# Mutating a minibinder against a putative esterase

The target is a putative esterase from Pseudobdellovibrionaceae, possibly one domain of a larger protein. Its binding site centers on a strand running from L58 to H64, followed by loop residue I65. The site also includes H23, the helical residues H24 and S25, and the tail from T135 to L137.

Target sequence: MRAVSTFSRDVHVYETDMMGIVHHSNYLRFCEEARVDWCRRNGLIGGKIEDVFGLTVLETAVRHIKPIRFGDRVVIQTQVKLEKIRLIFQYRLLVNEVSMCVAQTTHCCLDLNFKVKKPSPELVKQVEKEKWTETWL

Starting binder, 78 residues: DEEEERFLALTIAHAASFGWRLVKREEDPEEVKRVLSKYRGSGGIIVVIVKRPNPNELRVYIRFASGRTFALHFRRVN

Predicted complex (target, then binder):
Amino acid sequence: MRAVSTFSRDVHVYETDMMGIVHHSNYLRFCEEARVDWCRRNGLIGGKIEDVFGLTVLETAVRHIKPIRFGDRVVIQTQVKLEKIRLIFQYRLLVNEVSMCVAQTTHCCLDLNFKVKKPSPELVKQVEKEKWTETWL
Amino acid sequence: DEEEERFLALTIAHAASFGWRLVKREEDPEEVKRVLSKYRGSGGIIVVIVKRPNPNELRVYIRFASGRTFALHFRRVN
Repeated sequence: MRAVSTFSRDVHVYETDMMGIVHHSNYLRFCEEARVDWCRRNGLIGGKIEDVFGLTVLETAVRHIKPIRFGDRVVIQTQVKLEKIRLIFQYRLLVNEVSMCVAQTTHCCLDLNFKVKKPSPELVKQVEKEKWTETWL
Repeated sequence: DEEEERFLALTIAHAASFGWRLVKREEDPEEVKRVLSKYRGSGGIIVVIVKRPNPNELRVYIRFASGRTFALHFRRVN
């Protein structure tokens, strides 16, 4: 059982301003990529598409520590837990092992009519394999 | 300070580009203290929390390193 999941990506120029600094709005896009990667690796994408599209974002929280710049290789550490019917992801964005940003997103599951439903047994099973060491935010 | 106001202006402009109009801006409201109490980490320069209470409302809560906090209230442009 892994303590943290990791996902890596390079910063593209169109994700930055004229000074080469990543726009603050793109930090959550990086988190989304890591969340989707976690879902894919745990078999939650490609089999039952409604399970993937049923996750809606209720809340995001971001603490900016240091700016990420064009050309950086970003390593995103991800952990997930279930609190009642809500799925909570936390992320730590690293450049050269230095923490640049910590974030958290809170989700609920929706059915095809956009009504709140309980997480599927398969989603619960996968989240139960995960470890939340401490809240990073 | 000028950097804080620039961040607020960029946040408002970004929300507008996605169809959200600012309807209220509050400095240091009690609501922000309650919202931020869930996140007790230290360090960092800016904390930003985004909530969607319903499909037509967006709320953005910001705490700067200075300790100043803001609540920005948006409604969807029809």

The binder pairs its second strand with the target strand through backbone hydrogen bonds. The preceding binder loop reaches the target's E59, R63 and tail, while the first helix rests against target H24 and S25.

All structures and effects on binding here are computed judgments from modelling the interface, not measurements. Each mutant is built on the current lead and compared with it, beginning with the starting binder.

## G44R

Binder G44, in the loop before the pairing strand, only grazes target R63, H64 and I65. What happens when it becomes arginine?

Prediction: The mutation is expected to hurt badly, and the binder can no longer be placed reliably. The loop may need glycine's flexibility, or the added positive charge may sit too near target R63. The lead is unchanged.

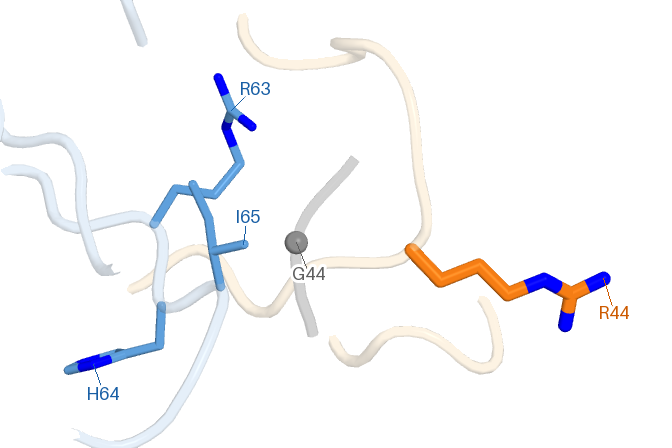
G44R laid onto the earlier pose near target R63, H64 and I65, with the old side chain gray, the new one orange and target residues blue. In every panel, a dashed line is a polar contact in that particular model; a bond that most other predictions lack is treated as absent in the text.

## G43R + I46T

The backbone of binder loop residue G43 hydrogen-bonds to target R63, and strand residue I46 pairs with target H64. How do arginine and threonine fare here?

Prediction: The pair is computed to be strongly unfavorable and is dropped. No dependable pose emerges. Losing either a flexible glycine or a hydrophobic strand residue could be responsible.

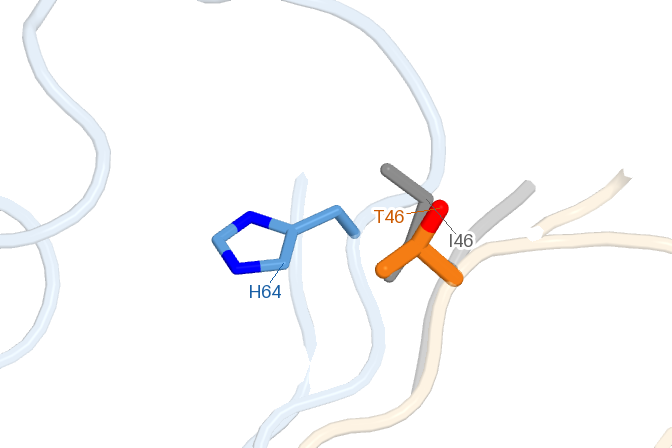
I46T beside target H64.

## Y39W

Binder loop residue Y39 hydrogen-bonds to target E59 and lies against A61 and L137. Can tryptophan take its place?

Prediction: Tryptophan is expected to hurt, so tyrosine stays. The mutant's position on the target is uncertain. The larger ring lacks a hydroxyl and may be unable to satisfy E59 while fitting the same space.

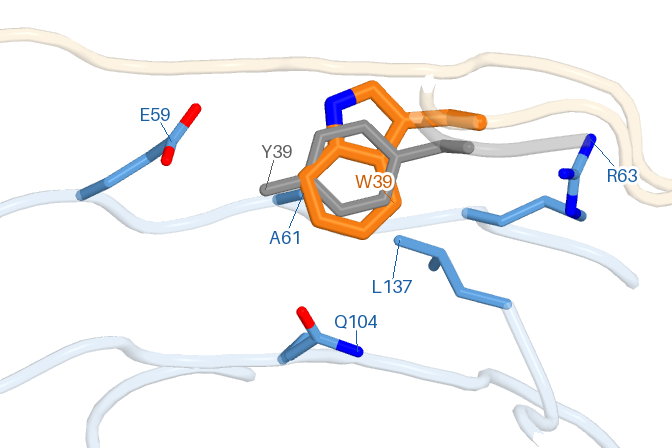
Y39W among target E59, A61, R63, Q104 and L137.

## S42Y

Binder S42, also in the loop, makes only glancing contact with target R63. What does a tyrosine do there?

Prediction: This change is computed to be unfavorable and is not kept. The model finds no convincing placement, and serine's faint contact does not explain why.

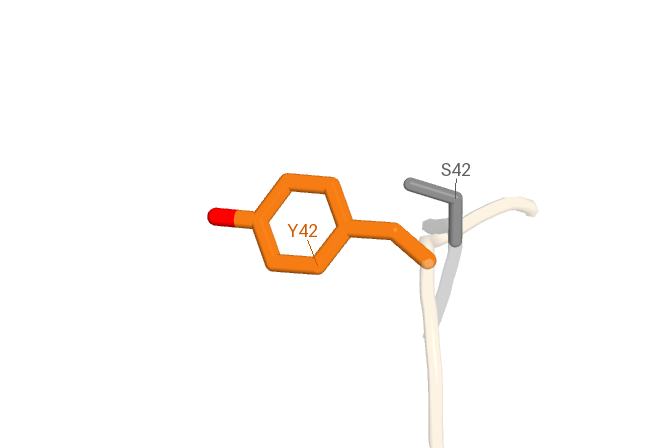
S42Y, with no target residue close enough to be drawn.

## Y39F

Phenylalanine keeps the ring of binder Y39, which touches target A61 and L137, but removes the hydroxyl that bonds to E59. Does that matter?

Prediction: Removing the hydroxyl is expected to hurt, and the pose becomes unreliable. Since neither aromatic substitute matches tyrosine, the position probably needs both the ring and its hydrogen bond. Y39 remains.

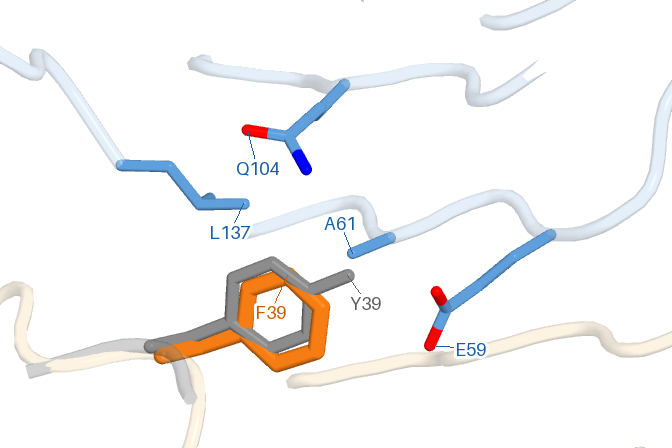
Y39F near target E59, A61, Q104 and L137.

## V50T

Binder strand residue V50 pairs with target T60 through the backbone. What follows from replacing one of its methyl groups with a hydroxyl?

Prediction: Threonine is expected to help, and this mutant becomes the current lead. The backbone pairing persists, with no new contact to account for the gain. Threonine retains the branched shape that suits strands, and its polarity may better match the target's threonine.

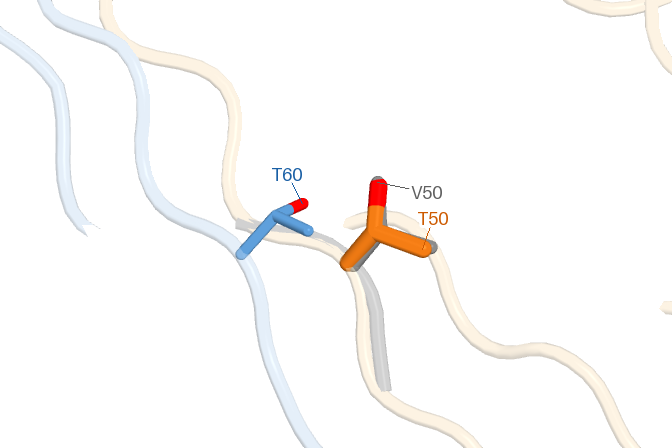
V50T opposite target T60.

## I45E + I49V

Binder I45, at the end of the loop, touches target H64 and pairs with its backbone. Strand residue I49 rests on target A61. What do an acid at 45 and a smaller side chain at 49 achieve?

Prediction: Together they are expected to make little difference, so the lead stands. Binder E45 gives up H64, forms a salt bridge with target R63 and touches I65, while V49 still meets A61. Binder K38 and Y39 lose their bonds to target E59, so gains and losses may cancel.

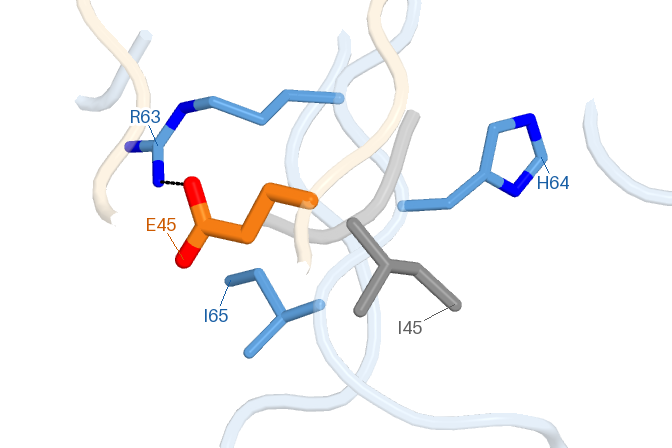
I45E near target R63, H64 and I65.

## G43Y + K51R

Binder G43 offers a backbone hydrogen bond to target R63, and strand residue K51 lies against target E59. How does the binder respond to tyrosine and arginine, respectively?

Prediction: A large unfavorable effect is computed, and both mutations are discarded. Binder R51 gains a salt bridge to E59 and I45 reaches target I65, but Y43 makes no lasting contact. Both mutants that replace G43 fare badly, suggesting that glycine suits this loop, although neither tests it alone.

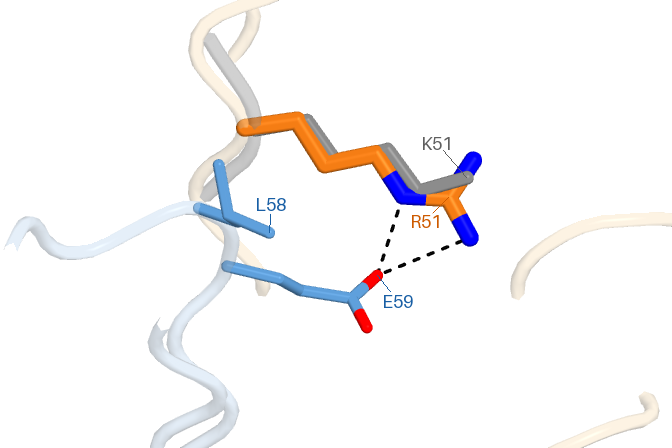
K51R beside target L58 and E59.

## L10E

Binder L10, on the first helix, just brushes target H24. What is the effect of putting glutamate there?

Prediction: Glutamate is computed to be favorable, and it joins V50T in the current lead. Binder E10 hydrogen-bonds to target H23. A carboxylate can accept a bond from histidine, so it probably makes better use of this polar patch than leucine does.

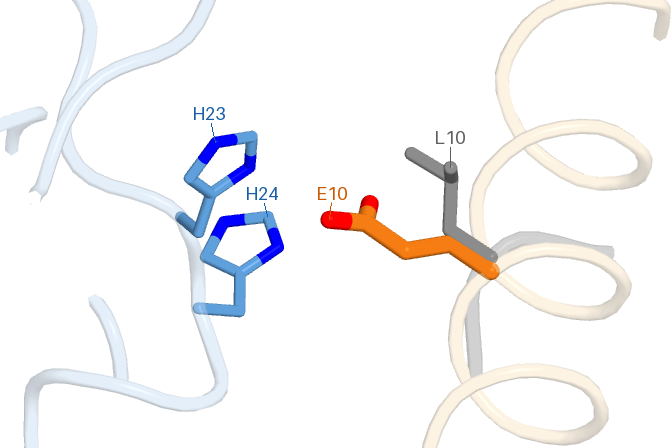
L10E next to target H23 and H24.

## S42Y with V50T and L10E

Binder S42 still only skims target R63. How does tyrosine fare on the current lead?

Prediction: This time the computed effect is neutral, and serine is retained. Binder Y42 makes the same marginal contact. The earlier penalty seems to depend on the rest of the binder, but tyrosine offers no advantage in either setting.

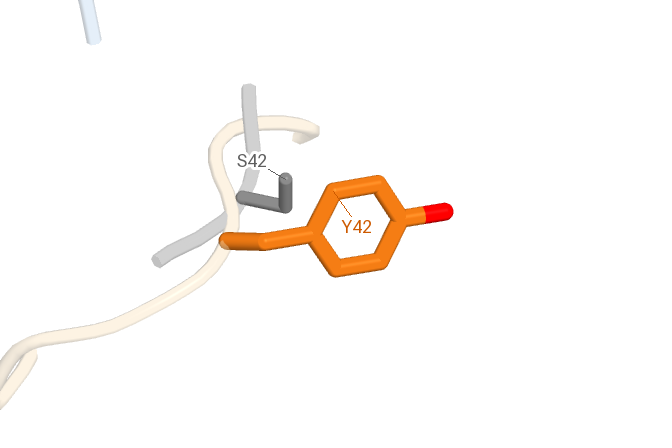
S42Y on the current lead, with no target residue near enough to show.

## R40V

Binder loop residue R40 hydrogen-bonds through its backbone to target R63, lies against T135 and pairs with the backbone of L137. Can valine do this job?

Prediction: Valine is expected to hurt, so R40 is kept. Binder V40 has no persistent contact with the target. Even the backbone bonds disappear, which suggests that arginine's long side chain helps hold the loop against the target's tail.

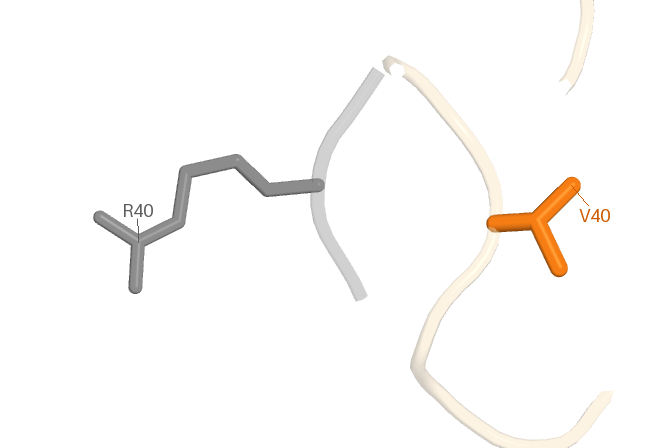
R40V with the old binder laid onto the new pose, where no target residue is close enough to be drawn.

## I45L + I49Q

Binder I45 touches and pairs with target H64, while I49 covers target A61. What comes of leucine at 45 and glutamine at 49?

Prediction: The combination is expected to hurt severely and is set aside. Binder L45 keeps the backbone pairing but leans on target I65, and Q49 still meets A61. Binder G43 gains a backbone bond to target R63, while K38 and Y39 lose their bonds to E59. Those losses also occur in the neutral I45E + I49V mutant, so they cannot be the whole explanation. A polar amide over nonpolar A61 is a plausible, unisolated cause.

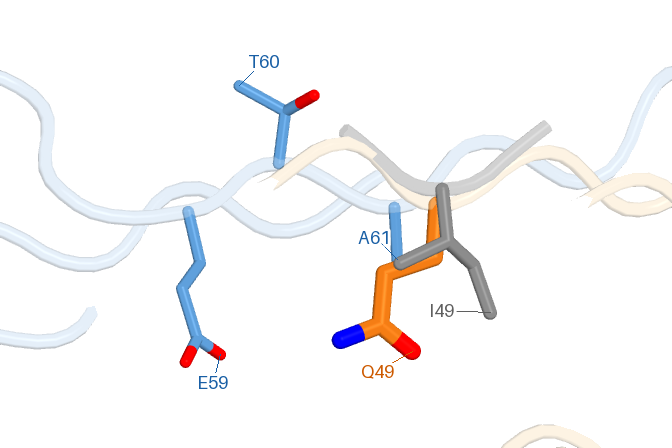
I49Q facing target E59, T60 and A61.

## K38I

Binder loop residue K38 forms a salt bridge with target E59. What happens with isoleucine in its place?

Prediction: The swap is computed to be highly unfavorable, and lysine stays. Binder I38 makes no stable target contact, although G43 picks up a backbone bond to target R63. Isoleucine cannot complement E59's negative charge, which likely accounts for much of the penalty.

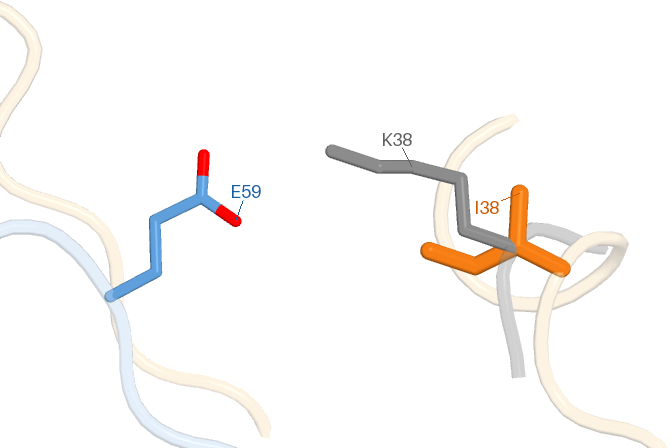
K38I near target E59.

## E2A + T50I

Binder E2, on the first helix, has no sustained target contact. In the current lead, T50 pairs with the backbone of target T60 and makes a further hydrogen bond to it. How do alanine at 2 and isoleucine at 50 compare?

Prediction: These mutations are expected to hurt and are not carried forward. Binder A2 stays out of contact. I50 keeps the pairing but trades the extra hydrogen bond for nonpolar contact. Together with V50T, this suggests a preference for a hydroxyl at 50, though E2A may contribute.

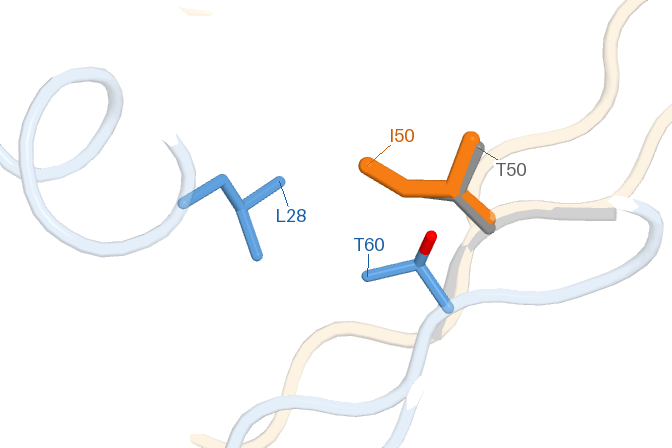
T50I near target L28 and T60.

## I45D + V47Y

Binder I45 lies along target H64 and bonds to its backbone, and strand residue V47 touches target R63. What do aspartate and tyrosine bring to these positions?

Prediction: The pair is computed to be favorable and enters the current lead. Binder D45 leaves H64, forms a salt bridge with R63 and touches target I65. Y47 both lies against R63 and hydrogen-bonds to it. An acid and an aromatic ring plausibly complement arginine's flat, charged end, but neither mutation can be credited alone.

Elsewhere, binder F7 gains a backbone hydrogen bond to target H24, E10 settles against H24, and K51 forms a salt bridge with E59. Binder R52 loses its backbone pairing with target L58.

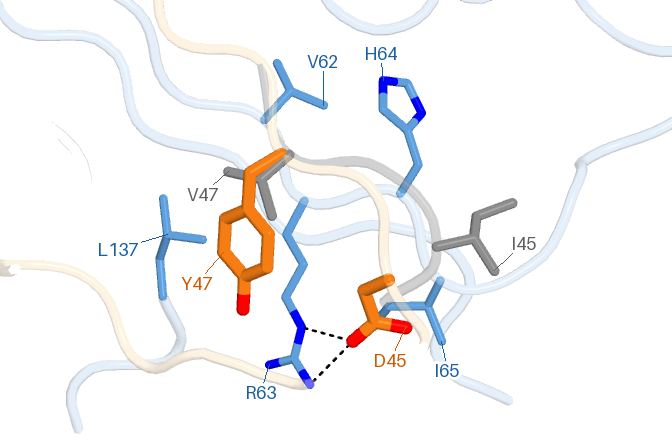
I45D + V47Y among target V62, R63, H64, I65 and L137.

## I49V

Binder I49 still rests on target A61. What does shortening it to valine do on its own?

Prediction: Valine is expected to leave binding about the same, so the lead keeps isoleucine. Binder V49 maintains the A61 contact, suggesting that either branched hydrophobic side chain is enough.

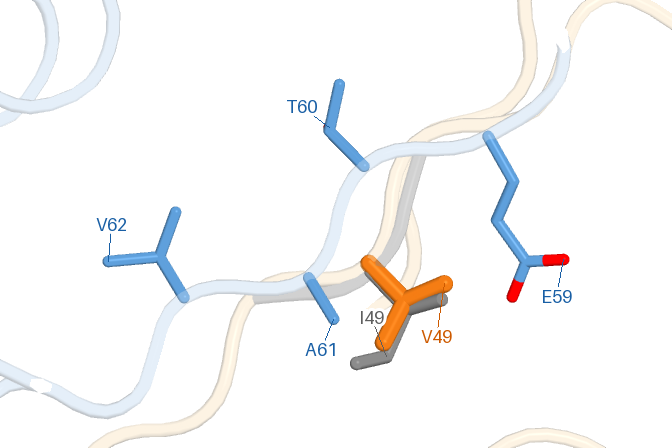
I49V opposite target E59, T60, A61 and V62.

## The resulting design

The best design carries L10E + I45D + V47Y + V50T. Its predicted binding is far better than that of the starting binder, and its interface is modelled with confidence.

Final sequence: DEEEERFLAETIAHAASFGWRLVKREEDPEEVKRVLSKYRGSGGDIYVITKRPNPNELRVYIRFASGRTFALHFRRVN

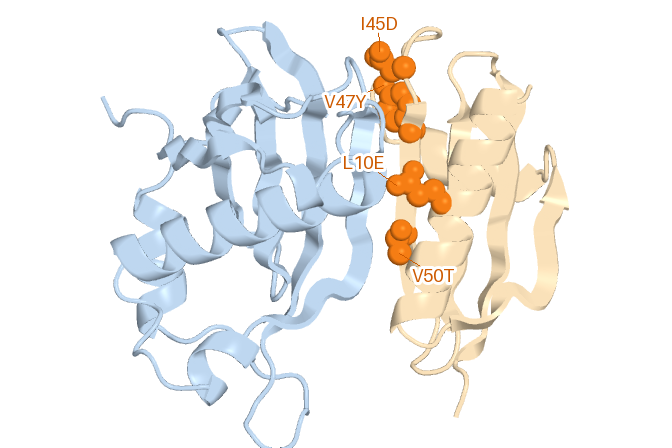
The whole final complex, with the target pale blue, the binder pale orange and the side chains that differ from the start as orange spheres.

## What this target wants

The predictions favor a binder strand whose positions 46, 48 and 50 pair with target H64, V62 and T60. Along it, they favor threonine at 50 and a branched hydrophobic residue at 49, over target A61.

Around that strand, they favor complementary polar groups. Target E59 is met by binder K38, the hydroxyl of Y39 and K51. Target R63 is met by D45 and Y47, which are supported as a pair. Binder R40 holds the target's tail. On the helix, E10 bonds to target H23, while F7, T11 and H14 engage target H24 and S25.

The predictions argue against hydrophobic replacements at binder positions 38 and 40, other aromatics at 39, and arginine at 44. Replacing G43 or putting glutamine at 49 also looks risky, though that evidence comes only from paired mutations. Tyrosine at 42 brings no predicted benefit.